Student: The target is a DUF2203 domain-containing protein: MNKPQTEFQRTFTVEEANATLPLVRAICQDLSSLSHEVVERKERLSVLLAGRDENRDDLYRQELVQIEEELELDSQRIVEYVQELRDLGVEPKGGVEGLVDFPSMMDGRVVFLCWKLDEPEVLHWHEVEEGFSGRQPLVVGSGTRQSLDGSGSESGP

The starting minibinder is: QSLIELEADKAIKVFKGNKDPGKGFKDFLFEFVIALKSGKIKRKKVLRDFLLKVKEKADEEVKKEIEEILKEIDQ

Tutor: Every structure and change in binding discussed here is a computed prediction, not a measurement.

Student: The binder's V46, in helix 3, rests against target L23 and A26. Does V46->T weaken binding?

Tutor: Yes, it is predicted to. Threonine keeps A26 but loses L23, probably because its hydroxyl suits this nonpolar patch poorly. Valine stays.

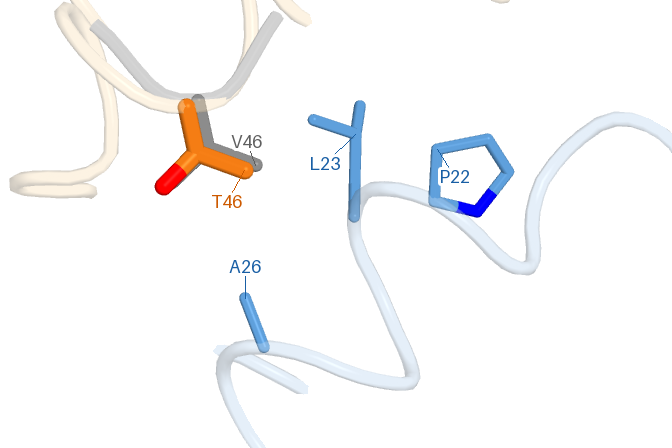
V46->T near target P22, L23 and A26, with the old side chain gray, the new one orange and target residues blue. These views use one predicted model apiece and draw its polar contacts as dashes; the discussion ignores those that don't recur across predictions.

Student: In helix 1, E7 touches target P22 and forms a salt bridge with R25. In helix 2, F32 covers target A19 and L23. Is E7->D with F32->Q harmful or helpful?

Tutor: Neither, apparently, in the model, so the pair is set aside. D7 keeps both contacts, while Q32 holds only L23, and the binder shifts. Gains and losses elsewhere may cancel out.

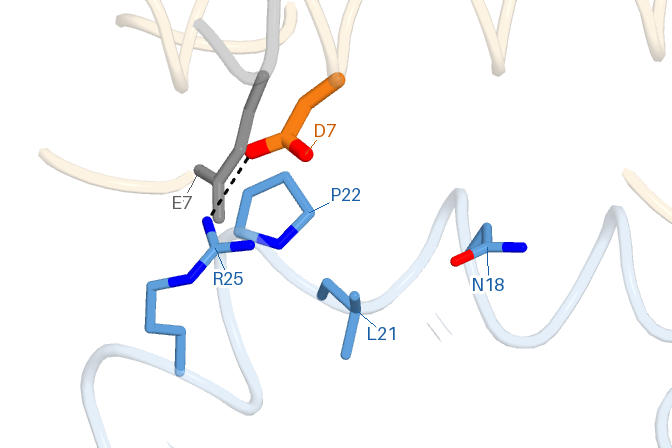
E7->D beside target N18, L21, P22 and R25.

Student: E31, in helix 2, pairs with target R10 but lies near the like-charged E16. Is E31->I likely to make the binder stickier?

Tutor: No, less sticky, by prediction. Isoleucine hardly reaches R10, suggesting that the salt bridge is worth more than relief from the repulsion.

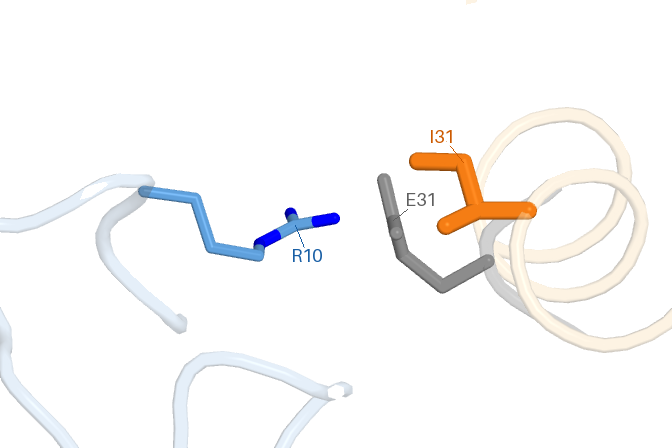
E31->I near target R10, with the old binder overlaid on the new pose.

Student: The binder's loop residue R43 lies against target I27 and forms salt bridges with D30 and E84. Characterise the outcome of R43->F.

Tutor: Severely impaired predicted binding. The mutant has no reliable placement, plausibly because an uncharged ring cannot replace those bridges.

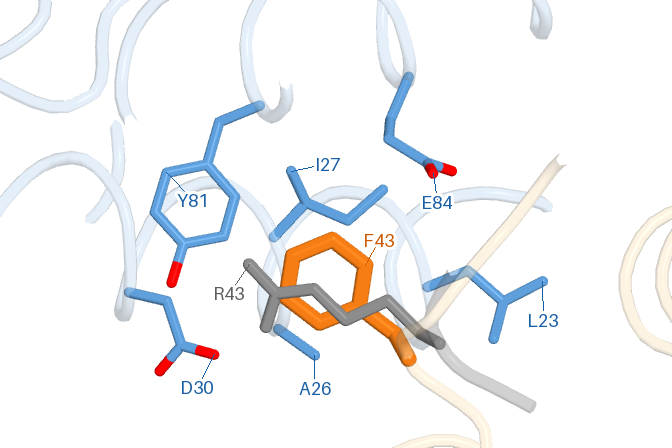
R43->F among target I27, D30, Y81 and E84.

Student: F28, in helix 2, grazes target A19, and F50, in helix 3, sits on target P22. Does F28->I with F50->Y weaken binding?

Tutor: No, it strengthens predicted binding, and this becomes the working design. In a shifted pose, I28 meets target R10, F12 and E16. Y50 keeps P22 and uses its hydroxyl to hydrogen-bond to the target's A19 backbone. Either substitution could be responsible.

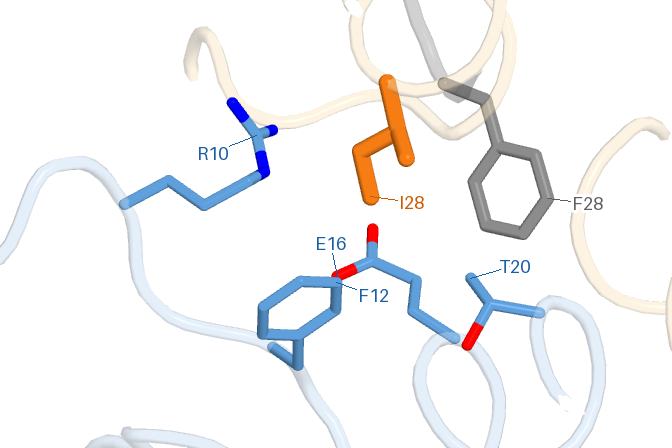
F28->I near target R10, F12, E16 and T20, with the old binder overlaid on the new pose.

Student: L3, in helix 1, now only brushes target R25 and P120. Is L3->M harmful or helpful?

Tutor: Neither, the prediction suggests, so leucine stays. Methionine settles against both, but losses elsewhere, including the binder's Y50 hydrogen bond, may offset that.

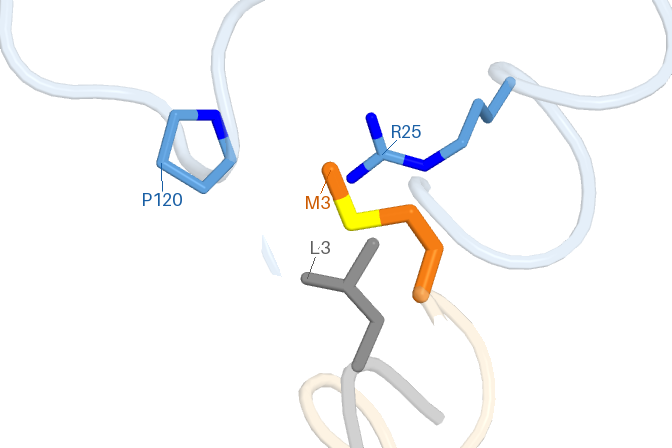
L3->M beside target R25 and P120.

Student: E7 still meets target P22 and R25, while F32 now touches target T20, L23 and L88. Is E7->D with F32->Q likely to make this version stickier?

Tutor: Yes, it is predicted to be stickier, and both join the working design. D7 keeps its partners and Q32 keeps L23, while binder K10 and K42 gain hydrogen bonds to target P120 and E84, respectively. The pair's value seems to depend on the substitutions at binder positions 28 and 50.

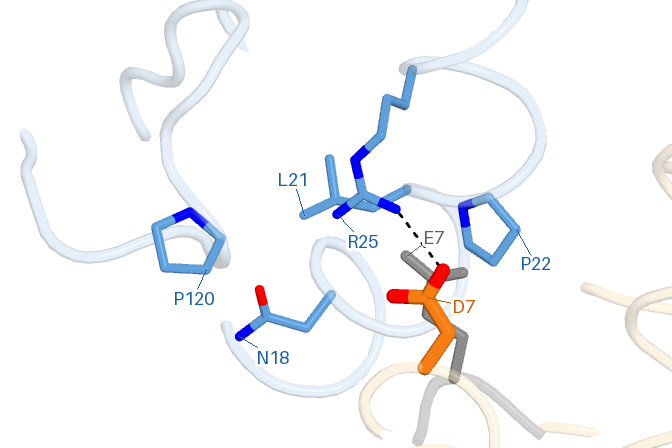
E7->D with target N18, L21, P22, R25 and P120.

Student: R43 now lies along target L23 and I27, still bridging to D30 and E84. What is the outcome of R43->A?

Tutor: Greatly impaired binding in the model, with no dependable pose. A small side chain fares as badly as a ring, which points to a need for arginine's charge and reach.

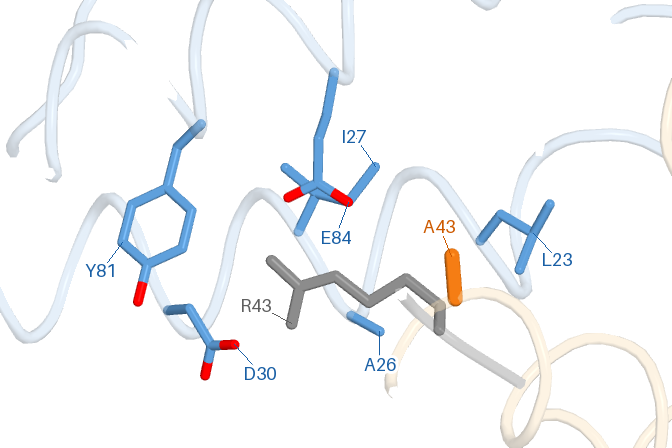
R43->A overlaid on the earlier pose, near target L23, I27, D30 and E84.

Student: K10, in helix 1, touches target N18 and E121 and hydrogen-bonds to the P120 backbone. I28 touches target E16. Does K10->V with I28->W weaken binding?

Tutor: Yes, sharply, by prediction. V10 retains only N18, and W28 lies on target T20 and L23. The binder also loses its salt bridge to target R10 and loop contacts with D87 and L88. Tryptophan's bulk may disturb the fit, though the two effects are not separated.

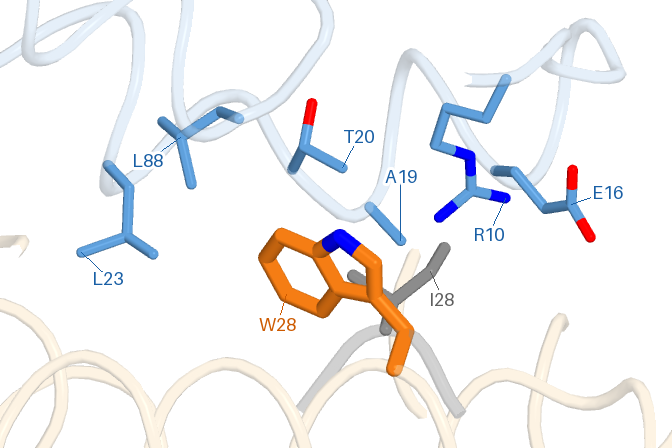
I28->W among target R10, E16, T20 and L23.

Student: K10 has those same partners in the working design, and Q32 leans on target L23. Is K10->V with Q32->K harmful or helpful?

Tutor: Very harmful, apparently: no convincing complex is predicted. A charge beside the nonpolar L23 could be costly, but K10->V appears in both of these mutants and may share the blame.

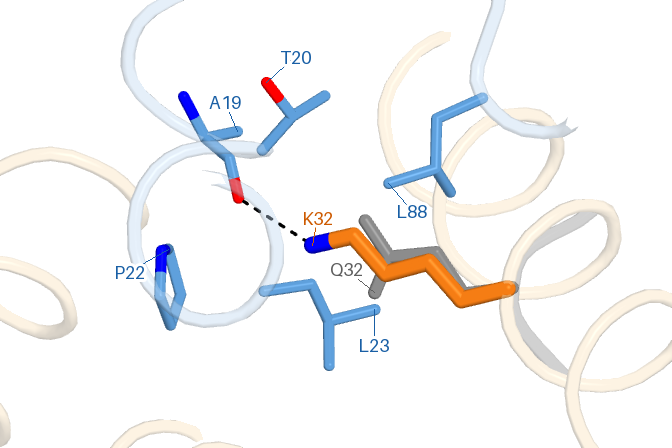
Q32->K near target A19, T20, L23 and L88.

Student: F25, in helix 2, rests on target A19, and I28 on target E16. Is F25->V with I28->F likely to make the binder stickier?

Tutor: No, the model expects it to be less sticky. V25 only skims target E15 and A19, while F28 spreads over target R10, F12, E16 and T20. That wider contact may not repay the looser packing at binder position 25 and the loss of K42's hydrogen bond.

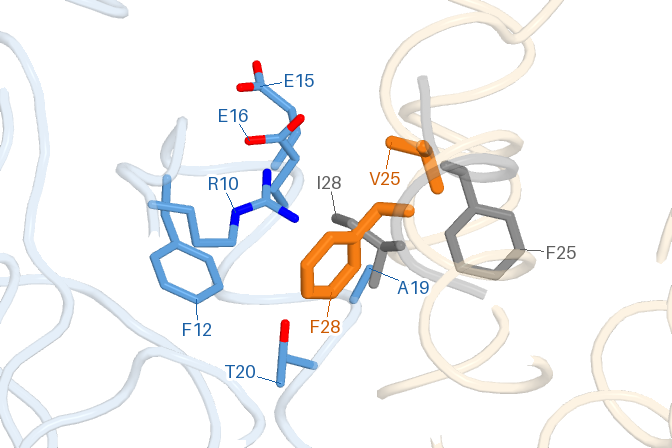
I28->F and F25->V with target R10, F12, E15, E16, A19 and T20.

Student: Back to K10, with its target partners N18, P120 and E121. Characterise the outcome of K10->I alone.

Tutor: Essentially unchanged predicted binding, so lysine stays. Isoleucine touches only E121, but binder I28 and Q32 pick up contacts with target A19, perhaps compensating. Lysine itself seems dispensable.

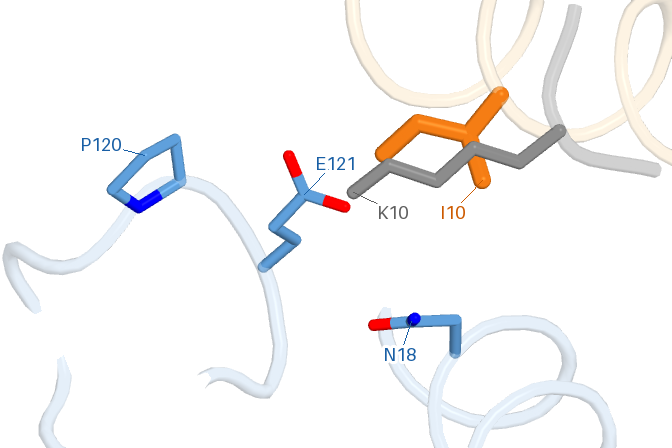
K10->I beside target N18, P120 and E121.

Student: L3 lies against target R25, and Q32 against target L23. Does L3->S with Q32->L weaken binding?

Tutor: Yes, in the prediction it does. L32 keeps L23 and adds target L88, but S3 makes no lasting contact and binder K42 loses its hydrogen bond. Serine may be too short, although either substitution could be at fault.

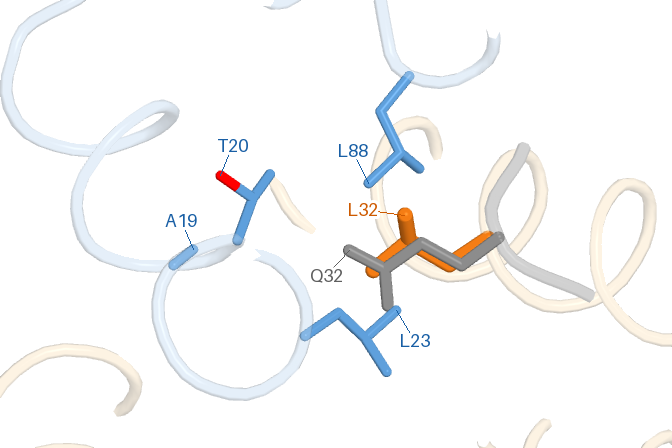
Q32->L among target A19, T20, L23 and L88.

Student: V14, in helix 1, touches target E15. Is V14->G harmful or helpful?

Tutor: Helpful, according to the model, and it enters the working design. Glycine has no stable contact, so its own interactions do not explain this. Removing the side chain may let others settle: L3 gains target P120, I28 gains target A19, and Q32 hydrogen-bonds to that alanine's backbone.

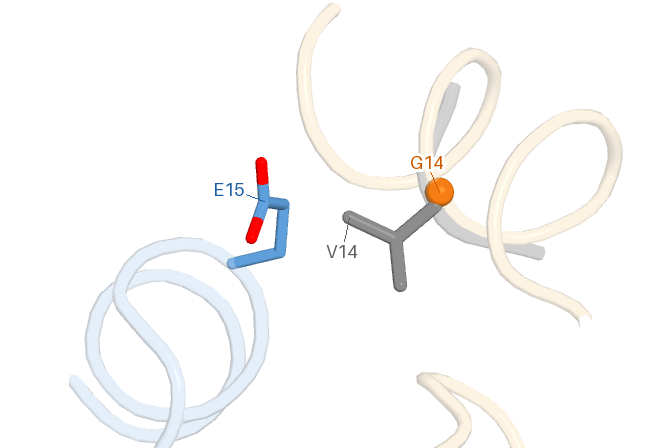
V14->G beside target E15.

Student: V46 still sits on target L23 and A26. Is V46->Y likely to make the binder stickier?

Tutor: No, a weaker hold is predicted. Like threonine, tyrosine keeps A26 but loses L23, and contacts elsewhere go too, including binder K10's salt bridge to target E121. The site seems to prefer a compact, wholly nonpolar side chain.

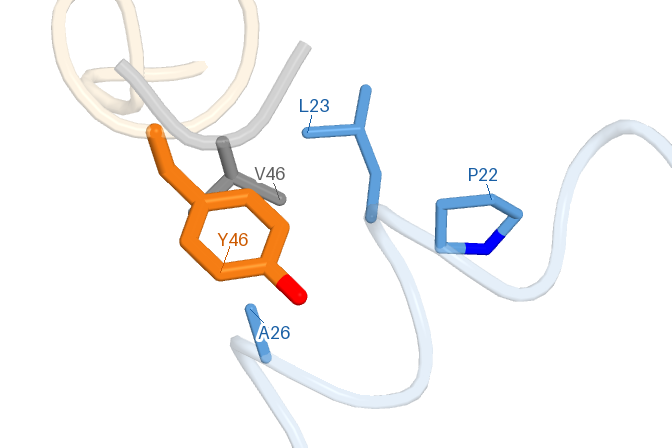
V46->Y near target P22, L23 and A26.

Student: I34, in helix 2, has no persistent contact with the target. How would you characterise I34->M?

Tutor: Computed binding is about unchanged, and isoleucine stays. Methionine does not engage the target either, which probably explains it.

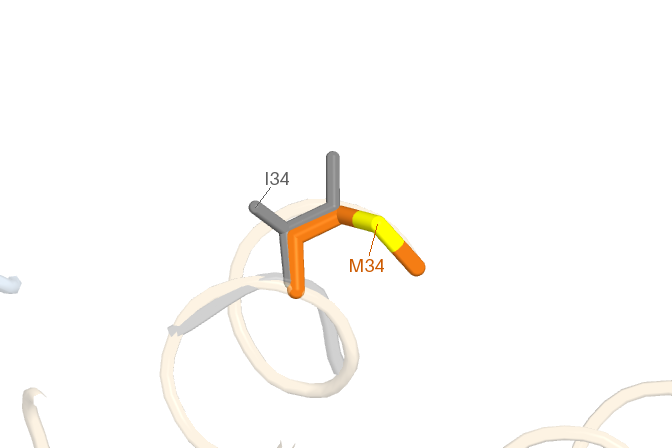
I34->M, with no target residue near enough to draw.

Student: I28 now nestles against target F12, E16 and A19. Does I28->V weaken binding?

Tutor: No, predicted binding looks unaffected, and I28 is retained. Valine trades target F12 for T20, and binder Q32 loses its hydrogen bond. Either branched side chain appears to fit.

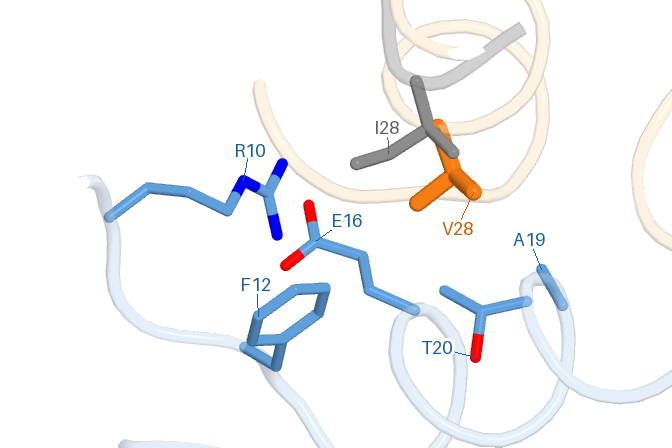
I28->V among target R10, F12, E16, A19 and T20.

Student: Q32 touches target L23 and hydrogen-bonds to the A19 backbone. Is Q32->M harmful or helpful?

Tutor: Helpful, by prediction, so it is kept. Methionine gives up the hydrogen bond but lies against target T20 and L23, and binder I28 also reaches T20. A flexible nonpolar chain probably matches this surface better than an amide.

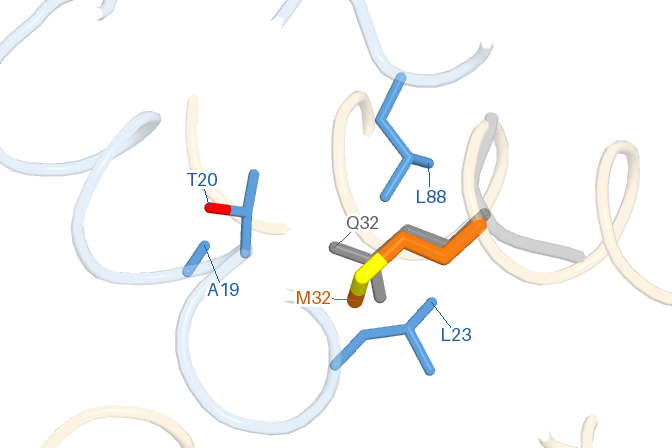
Q32->M near target A19, T20, L23 and L88.

Student: Which design is best overall?

Tutor: The one carrying E7->D, V14->G, F28->I, F32->M and F50->Y. It is predicted to bind far better than the start, with a confidently modelled interface: QSLIELDADKAIKGFKGNKDPGKGFKDILFEMVIALKSGKIKRKKVLRDYLLKVKEKADEEVKKEIEEILKEIDQ

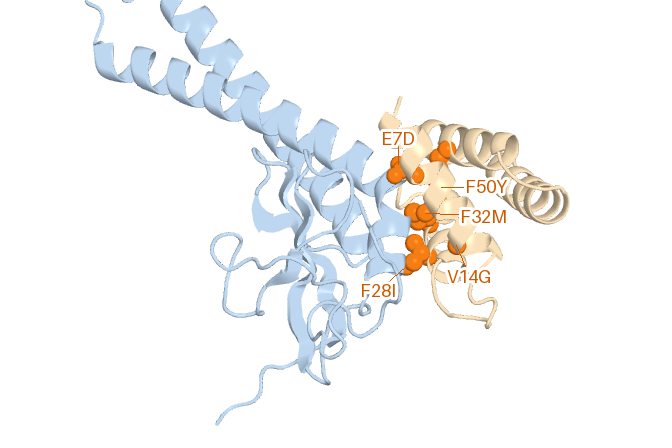
The final complex, with the target pale blue, the binder pale orange and side chains that differ from the start as orange spheres.

Student: What does this target want from a binder?

Tutor: The predictions favor a nonpolar center flanked by salt bridges. Binder R43, paired with target D30 and E84, has the clearest support, followed by E31, paired with target R10. At binder position 7, either acidic residue reaches target R25.

In the center, they favor compact V46 on target L23 and A26, flexible M32 on target T20 and L23, and isoleucine or valine at binder position 28. The rings of F25 and Y50 cover target A19 and P22, though neither is tested alone. Glycine is preferred to valine at binder position 14, while methionine at 3 or 34 and isoleucine at 10 are tolerated.

They argue against removing the charge of binder R43 or E31, and against polar or bulky residues at 46. Large rings at 28, lysine or leucine at 32, serine at 3 and valine at 10 or 25 also look risky, but that evidence comes only from paired substitutions.